Mutating a minibinder against ATP synthase subunit delta from Profftella

The starting design was a 63-residue minibinder with two helices joined by a long loop, and it had no reliably predicted position on its target. That target was ATP synthase subunit delta from Profftella, or possibly one domain of it.

Target sequence: MIDISTIARPYSKALFNFAKDYKKIEFWNKLITKIEKIIKKISIKYPNILIFSKYSVLPNVELIKIITNALKKYSNNHVKNFVSILVIKKRLFLLPEIIIQFNIMKNKYENVNNIKIVSAYTLTNEQLSDLIFCLEKKFNFKLRASVIIDKSLIGGLRLIIKDKVFDFSIYTKLKKLHSTLMIH

Starting binder: SPFDFDEDELTEEQLVRVVRYVILGPGGDPDSPYANLSNMSDDELQRNINRALRDILGIEPDQ

The two are predicted to dock like this:
């Protein structure tokens, strides 16, 4: 029994990692949807040339050219290479699942990259940029930050990344000291 | 068919690296086997992809 999700995963991971590293996630997200639409149109006109089957009568080179020409201005060498490997390995049938998995990874990436900075005082643009640079270097990915002012913090910062809170406020440090003393 | 480099013999991580390498293509190297994928015959494309898989993974031909 063939698990389409398992077979598709190397392709979707490779594509997403490439798109992420070259900062082209939105470009590739739109592009793979366009490729799927083109393939559906080809399948309607040529039902005996099943793109996902070993019974294709078109040479792979011709199929690649049809797809890349239909993409017009969105077709660059990287796009042509991606289309080529799917055609050659007979993996065009994976494209709907590749799109699903790509979007899952995109959504997780955007959520992991979101950080909420709670500050006792307004941060200057320079202070915010320095903080983001340090955090991006530490975590090795880009951050999208939102800043919230909460004067109930005596000083310092609270960082919130989806399901984790990192608290560097003076209030929290005083609370930890108080808790330690109350043990006795 | 020509030598079929079996995806089932690769780990997922190995296959991710191979697919990413193919998407990237040659960085201006005219001797690269990936220089003009869209202009190759079906057999040439298959051979070049299989050669790239062997080169990246260190698998010898005809093994």
């Amino acid at each position: 029994m063939i698990d389409i999700s398992t077979i598709a995963r190397p392709y979707s991971k490779a594509l997403f990692n490439f798109a992420k590293d070259y900062k082209k996630i939105e470009f590739w997200n739109k592009l793979i949807t366009k490729i799927e639409k083109i393939i559906k149109k080809i399948s309607i006109k040529y039902p005996n040339i099943l793109i996902f089957s070993k019974y294709s009568v078109l040479p792979n080179v011709e199929l690649i050219k049809i797809i890349t020409n239909a993409l017009k201005k969105y077709s660059n060498n990287h796009v042509k290479n991606f289309v080529s490997i799917l055609v050659i390995k007979k993996r065009l049938f994976l494209l709907p699942e590749i799109i699903i998995q790509f979007n899952i990874m995109k959504n997780k990436y955007e959520n992991v990259n979101n950080i909420k900075i709670v500050s006792a005082y307004t941060l200057t643009n320079e202070q915010l940029s320095d903080l983001i640079f340090c955090l991006e270097k530490k975590f090795n990915f880009k951050l999208r930050a939102s800043v919230i002012i909460d004067k109930s913090l005596i000083g310092g910062l609270r960082l919130i990344i989806k399901d984790k809170v990192f608290d560097f406020s003076i209030y929290t440090k005083l609370k930890k000291l108080h808790s330690t003393l109350m043990i006795h | 068919s020509p030598f079929d480099f079996d995806e089932d013999e690769l780990t997922e991580e190995q296959l991710v690296r191979v697919v990413r390498y193919v998407i990237l293509g040659p960085g201006g190297d005219p001797d690269s086997p990936y220089a003009n994928l869209s202009n190759m015959s079906d057999d040439e494309l298959q051979r070049n992809i299989n050669r790239a898989l062997r080169d990246i993974l260190g698998i010898e031909p005809d093994q």

Nothing here was measured: all structures and outcomes came from structure prediction. Each trial mutated the best design so far, called the parent, and was compared with it. Mutations always refer to the binder.

Trial 1 was D42K, in the second helix, and it was predicted to be harmless, leaving things about level. The charge was reversed, but neither version settled on the target, so there were no contacts to compare. The parent stayed.

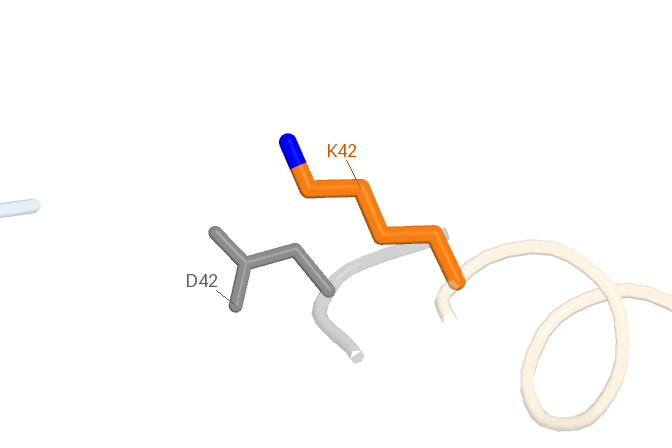
D42K, with the old binder laid onto the new pose and the old side chain gray and the new one orange; target residues, blue in these close-ups, are too distant to appear. These views use one predicted model apiece and draw its polar contacts as dashes; the description keeps to bonds found in a majority of the models.

Trial 2 tried V16D in the first helix, and the modelled interface deteriorated. Aspartate is charged and a poor helix former, either of which might have mattered, but with both poses uncertain, contacts could not explain the result. It was dropped.

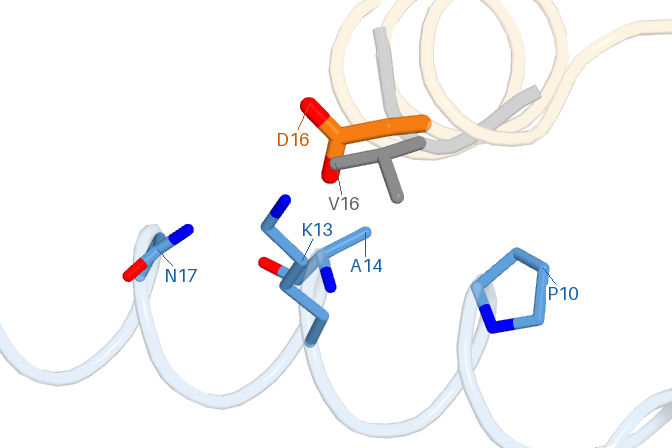
V16D, with target P10, K13, A14 and N17.

Trial 3 combined V19F/S32E, and the modelled interface improved. The binder now had a credible pose, with F19 in the first helix lying against target P10, Y11 and I85, a largely nonpolar patch well suited to an aromatic ring. E32, in the loop, found no consistent partner. That makes F19 the more tempting explanation, but neither mutation was tested alone. Both entered the parent.

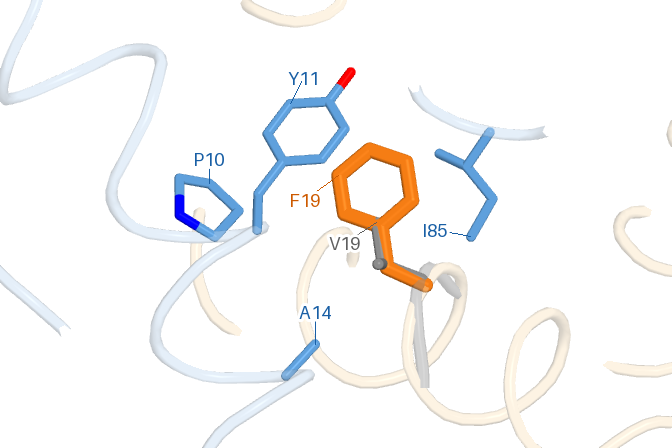
V19F, with target P10, Y11, A14 and I85.

In trial 4, V16P/Y34R was predicted to be very harmful. In the parent, V16 had rested against target P10, K13 and A14, while Y34 in the loop only grazed target N81. After the change, the pose became uncertain again. Proline lacks the backbone NH that a helix uses for hydrogen bonding and may have distorted this one, though the lost aromatic ring could also have contributed. The pair was discarded.

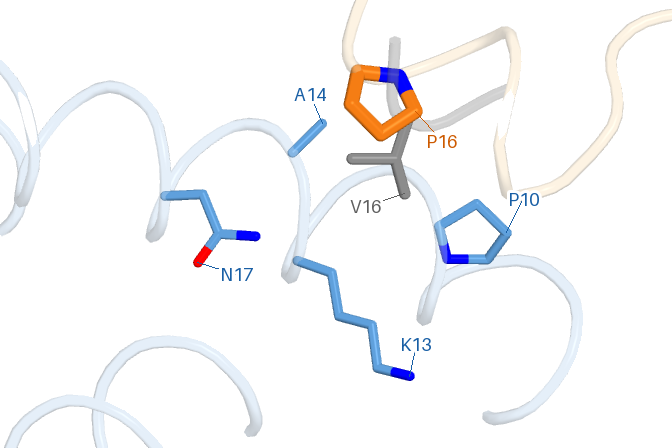
V16P, with target P10, K13, A14 and N17.

Trial 5 made N50D in the second helix, and the modelled interface improved greatly. The asparagine had no lasting contact, whereas the aspartate hydrogen-bonded to target Y46. A carboxylate is a good acceptor for a tyrosine hydroxyl, and the neighboring target K45 may also have favored a negative charge.

The pose shifted as well. Binder F3 reached target I85, and binder E32 met target N76 and hydrogen-bonded to the backbone of N77. Meanwhile the backbones of binder I23 and L24 lost their hydrogen bonds to target H78, and binder L45 left target I88. The gain therefore probably reflected the whole new arrangement along with the local bond. N50D was kept.

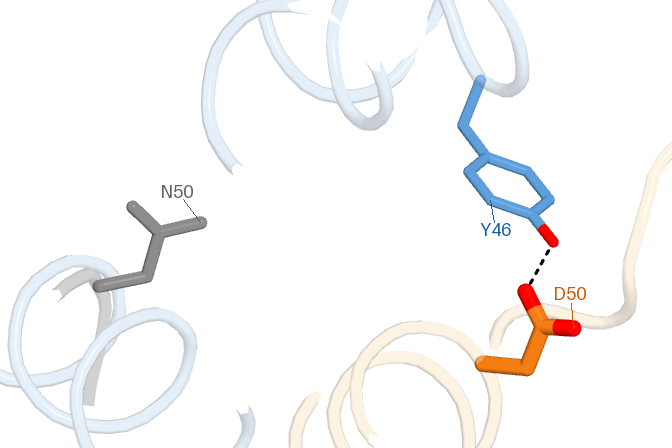
N50D beside target Y46, with the old binder laid onto the new pose.

Trial 6, the loop mutation L37I, was predicted to be helpful. Leucine had touched target F27, K30, L31 and Y74, and isoleucine kept these while adding K34. Elsewhere, binder Y34 gained a hydrogen bond to target W28, the backbone of binder S38 gained one to target K34, and binder D42 came against target K41. Isoleucine is just as nonpolar as leucine but branches closer to the backbone, which may have seated the loop better. It was carried forward.

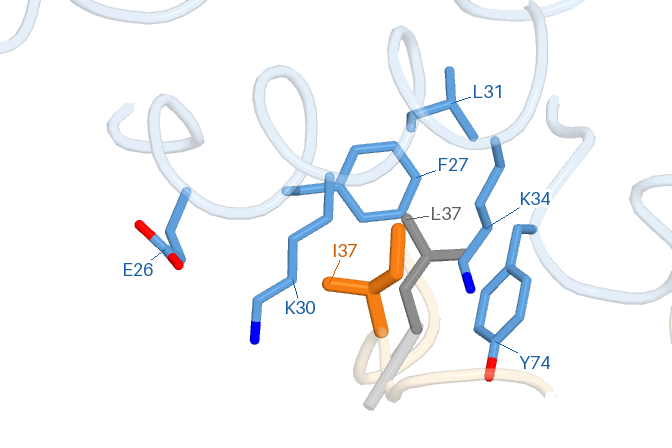
L37I, with target F27, K30, L31, K34 and Y74 among the residues drawn.

With V16T in trial 7, the modelled interface deteriorated. Threonine stayed against target K13 and A14 but lost P10, which binder E12 now touched. Threonine has nearly the shape of valine, with a hydroxyl in place of one methyl, so this spot seemed to prefer a fully nonpolar side chain. That would also fit the earlier result with aspartate. Valine stayed.

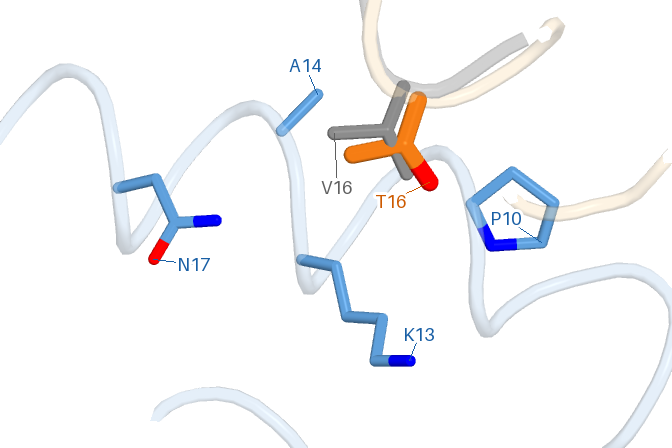
V16T, with target P10, K13, A14 and N17.

Trial 8 introduced A35F in the loop and was predicted to be strongly harmful. Alanine had nestled against target K73 and Y74. With phenylalanine the binder moved, and residue 35 instead made a backbone hydrogen bond to target N81. New contacts formed, including binder L24 with target Y22, but binder F3 left target S84 and I85, and the backbone of binder F5 lost its bond to target K89. The ring was probably too big for the space the methyl had occupied. The parent was unchanged.

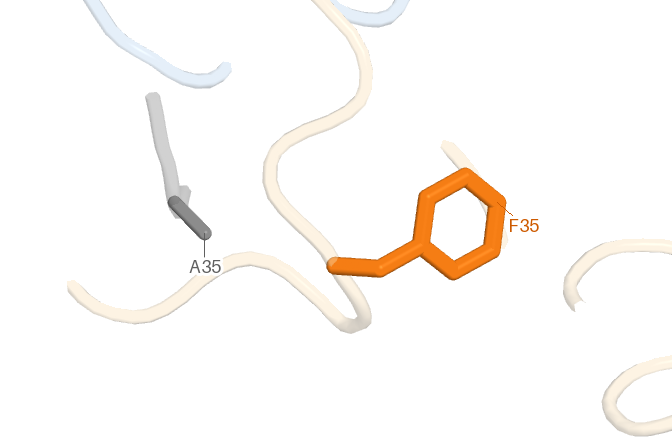
A35F, with the old binder laid onto the new pose and no target residue near enough to draw.

Trial 9 paired N36M/L57A, and the modelled interface improved. Loop residue 36 only brushed target Y74, before and after. In the second helix, L57 had contacted target L58, E62 and I66, and the smaller alanine retained just L58. Binder Q46, however, gained target K41, and binder P61 gained target K45 and Y46. Trimming the leucine might have let this end of the binder settle differently, but the two mutations were not separated. Both joined the parent.

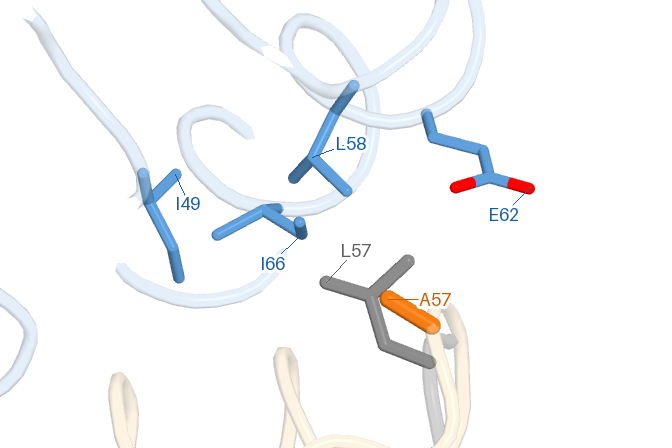
L57A, with target I49, L58, E62 and I66.

Trial 10 applied A35F to this new parent, and the modelled interface deteriorated sharply. Again the binder shifted, and residue 35 exchanged target K73 and Y74 for a backbone hydrogen bond to N81. Binder I23 and L24 picked up target I85 and L15, respectively, but binder E7 lost its hold on target Y11 and binder F3 left target S84. The same displacement in two backgrounds strengthened the case that position 35 had little room. Alanine was retained.

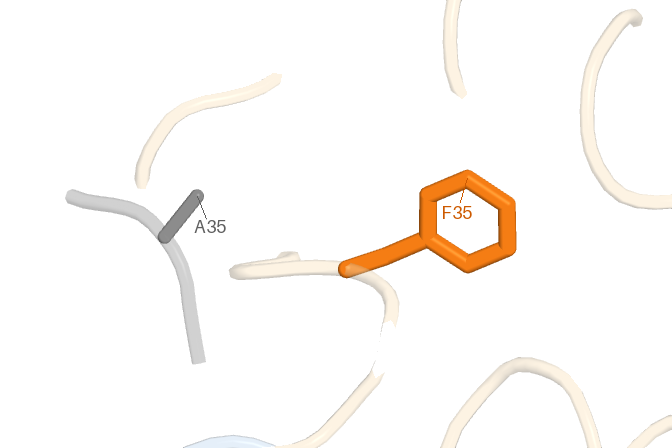
A35F in the later parent, with the old binder laid onto the new pose and no target residue within drawing range.

In trial 11, N48E in the second helix was predicted to be very harmful. Asparagine had sat against target A70 and K72, hydrogen-bonding to the A70 backbone, whereas glutamate made no stable contact. An amide can donate a hydrogen bond to a backbone carbonyl and a carboxylate cannot, which likely mattered more than any attraction to the nearby lysine. More distant contacts went too: binder F19 lost target A14, and binder E32 and Y34 lost hydrogen bonds to target N77 and W28. The mutation was rejected.

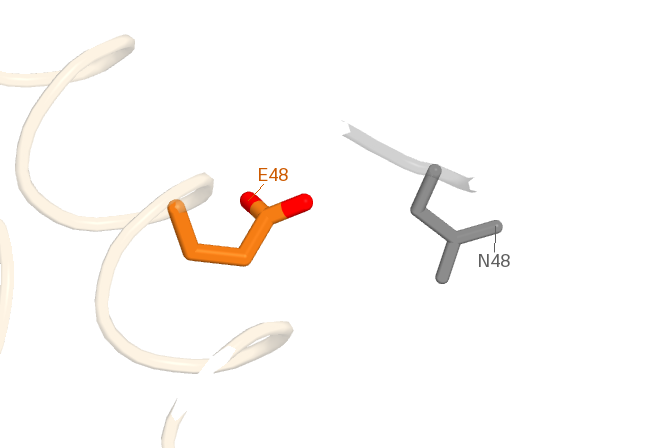
N48E, with the old binder laid onto the new pose and no target residue close enough to show.

The modelled interface deteriorated with A52V, the mutation in trial 12. This second-helix residue kept its contact with target I66 and added N69, while binder P61 lost target K45. Valine is bulkier than alanine and less comfortable in a helix, so it may have nudged the helix away, although the contacts hardly settle the question. It was not kept.

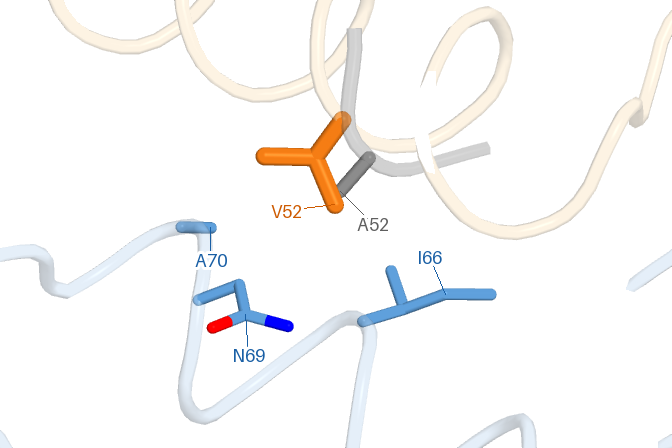
A52V, with target I66, N69 and A70.

Trial 13 brought together V16T/A35F, a combination predicted to be severely harmful. The parent's V16 had met target P10, K13 and A14, and its A35 had met K73 and Y74, but the double mutant could not be placed with any certainty. Each mutation had been unfavorable alone, and neither evidently compensated for the other. The parent stood.

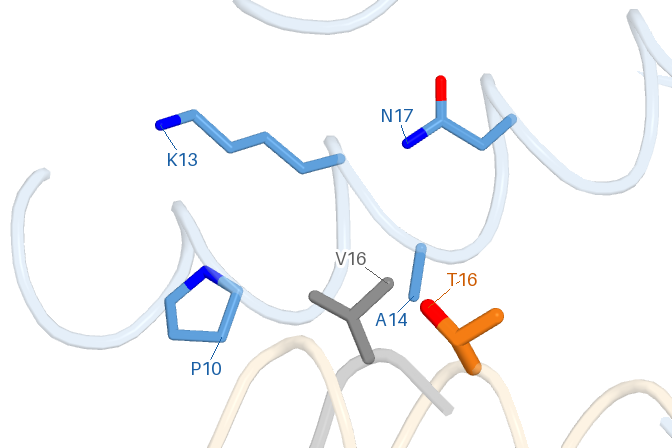
V16T from the V16T/A35F pair, with target P10, K13, A14 and N17.

Trial 14 tested V16T/P30E, and the modelled interface deteriorated greatly. Threonine again gave up target P10 to binder E12. Loop residue 30 skimmed target Y22 as proline, and Y22 and H78 as glutamate. Further along the loop, binder Y34 and S38 lost hydrogen bonds to target W28 and Y74. Removing a rigid proline may have loosened the loop, but P30E was never tried alone, so its share is uncertain. Neither mutation was adopted.

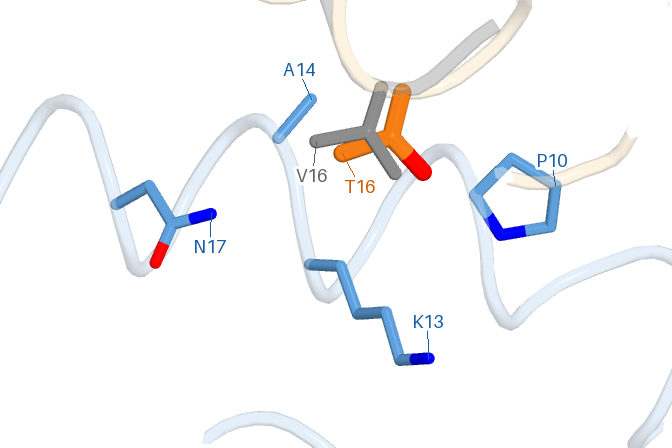
V16T from the V16T/P30E pair, with target P10, K13, A14 and N17.

For trial 15, the loop mutation Y34H was predicted to be highly harmful. Tyrosine had lain among target K24, F27, W28, N76 and H78, hydrogen-bonding to W28 and H78. Histidine touched only K24. Binder E32 also lost its hydrogen bonds to target N77, and binder F19 lost target A14. The smaller ring probably could neither fill the site nor reach the partners of the tyrosine hydroxyl. Tyrosine remained.

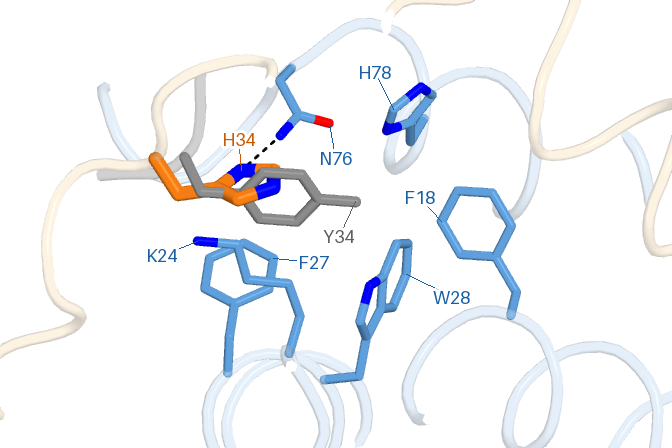
Y34H, with target F18, K24, F27, W28, N76 and H78.

The best design overall was the one from trial 9, carrying V19F/S32E/N36M/L37I/N50D/L57A. Its modelled interface was greatly improved over the start and was predicted with confidence.

Final binder: SPFDFDEDELTEEQLVRVFRYVILGPGGDPDEPYAMISNMSDDELQRNIDRALRDIAGIEPDQ

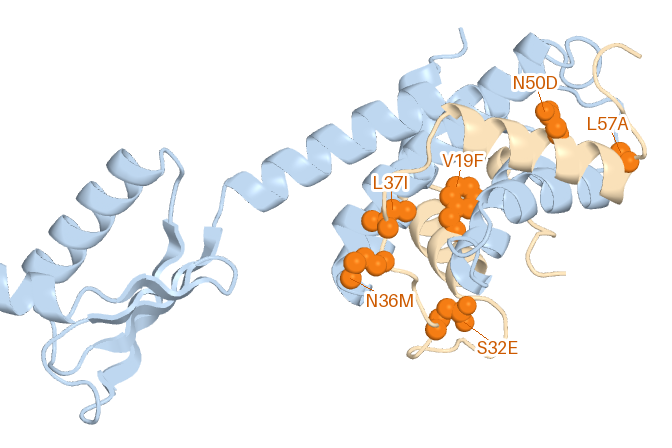
The final complex, with the target pale blue, the binder pale orange and the side chains that differ from the start as orange spheres.

For this target, the predictions favor a binder that engages it with both helices and the loop between them. On the first helix, they favor nonpolar V16 against target P10, K13 and A14, beside a large ring such as F19 against P10, Y11 and I85. In the loop, they favor tyrosine at 34 reaching target W28 and H78, a small residue at 35 beside K73 and Y74, and isoleucine at 37 against F27 and Y74. On the second helix, they favor an amide at 48 for the target A70 backbone, an acid at 50 for Y46 and K45, and alanine at 52 against I66.

Other contacts in the final model went untested. Binder F3 and I23 covered nonpolar surface around target I85 and F18, respectively, and binder L45, I49 and L53 ran along target I38, I42 and I66. Binder E7, E12 and R20 formed salt bridges with target R91, R9 and D21, in that order.

The predictions argue against polar or charged residues at binder position 16, added bulk at 35 or 52, glutamate at 48 and histidine at 34. They also suggest caution with putting proline into the first helix or taking it out of the loop at 30, though both changes were seen only alongside another mutation.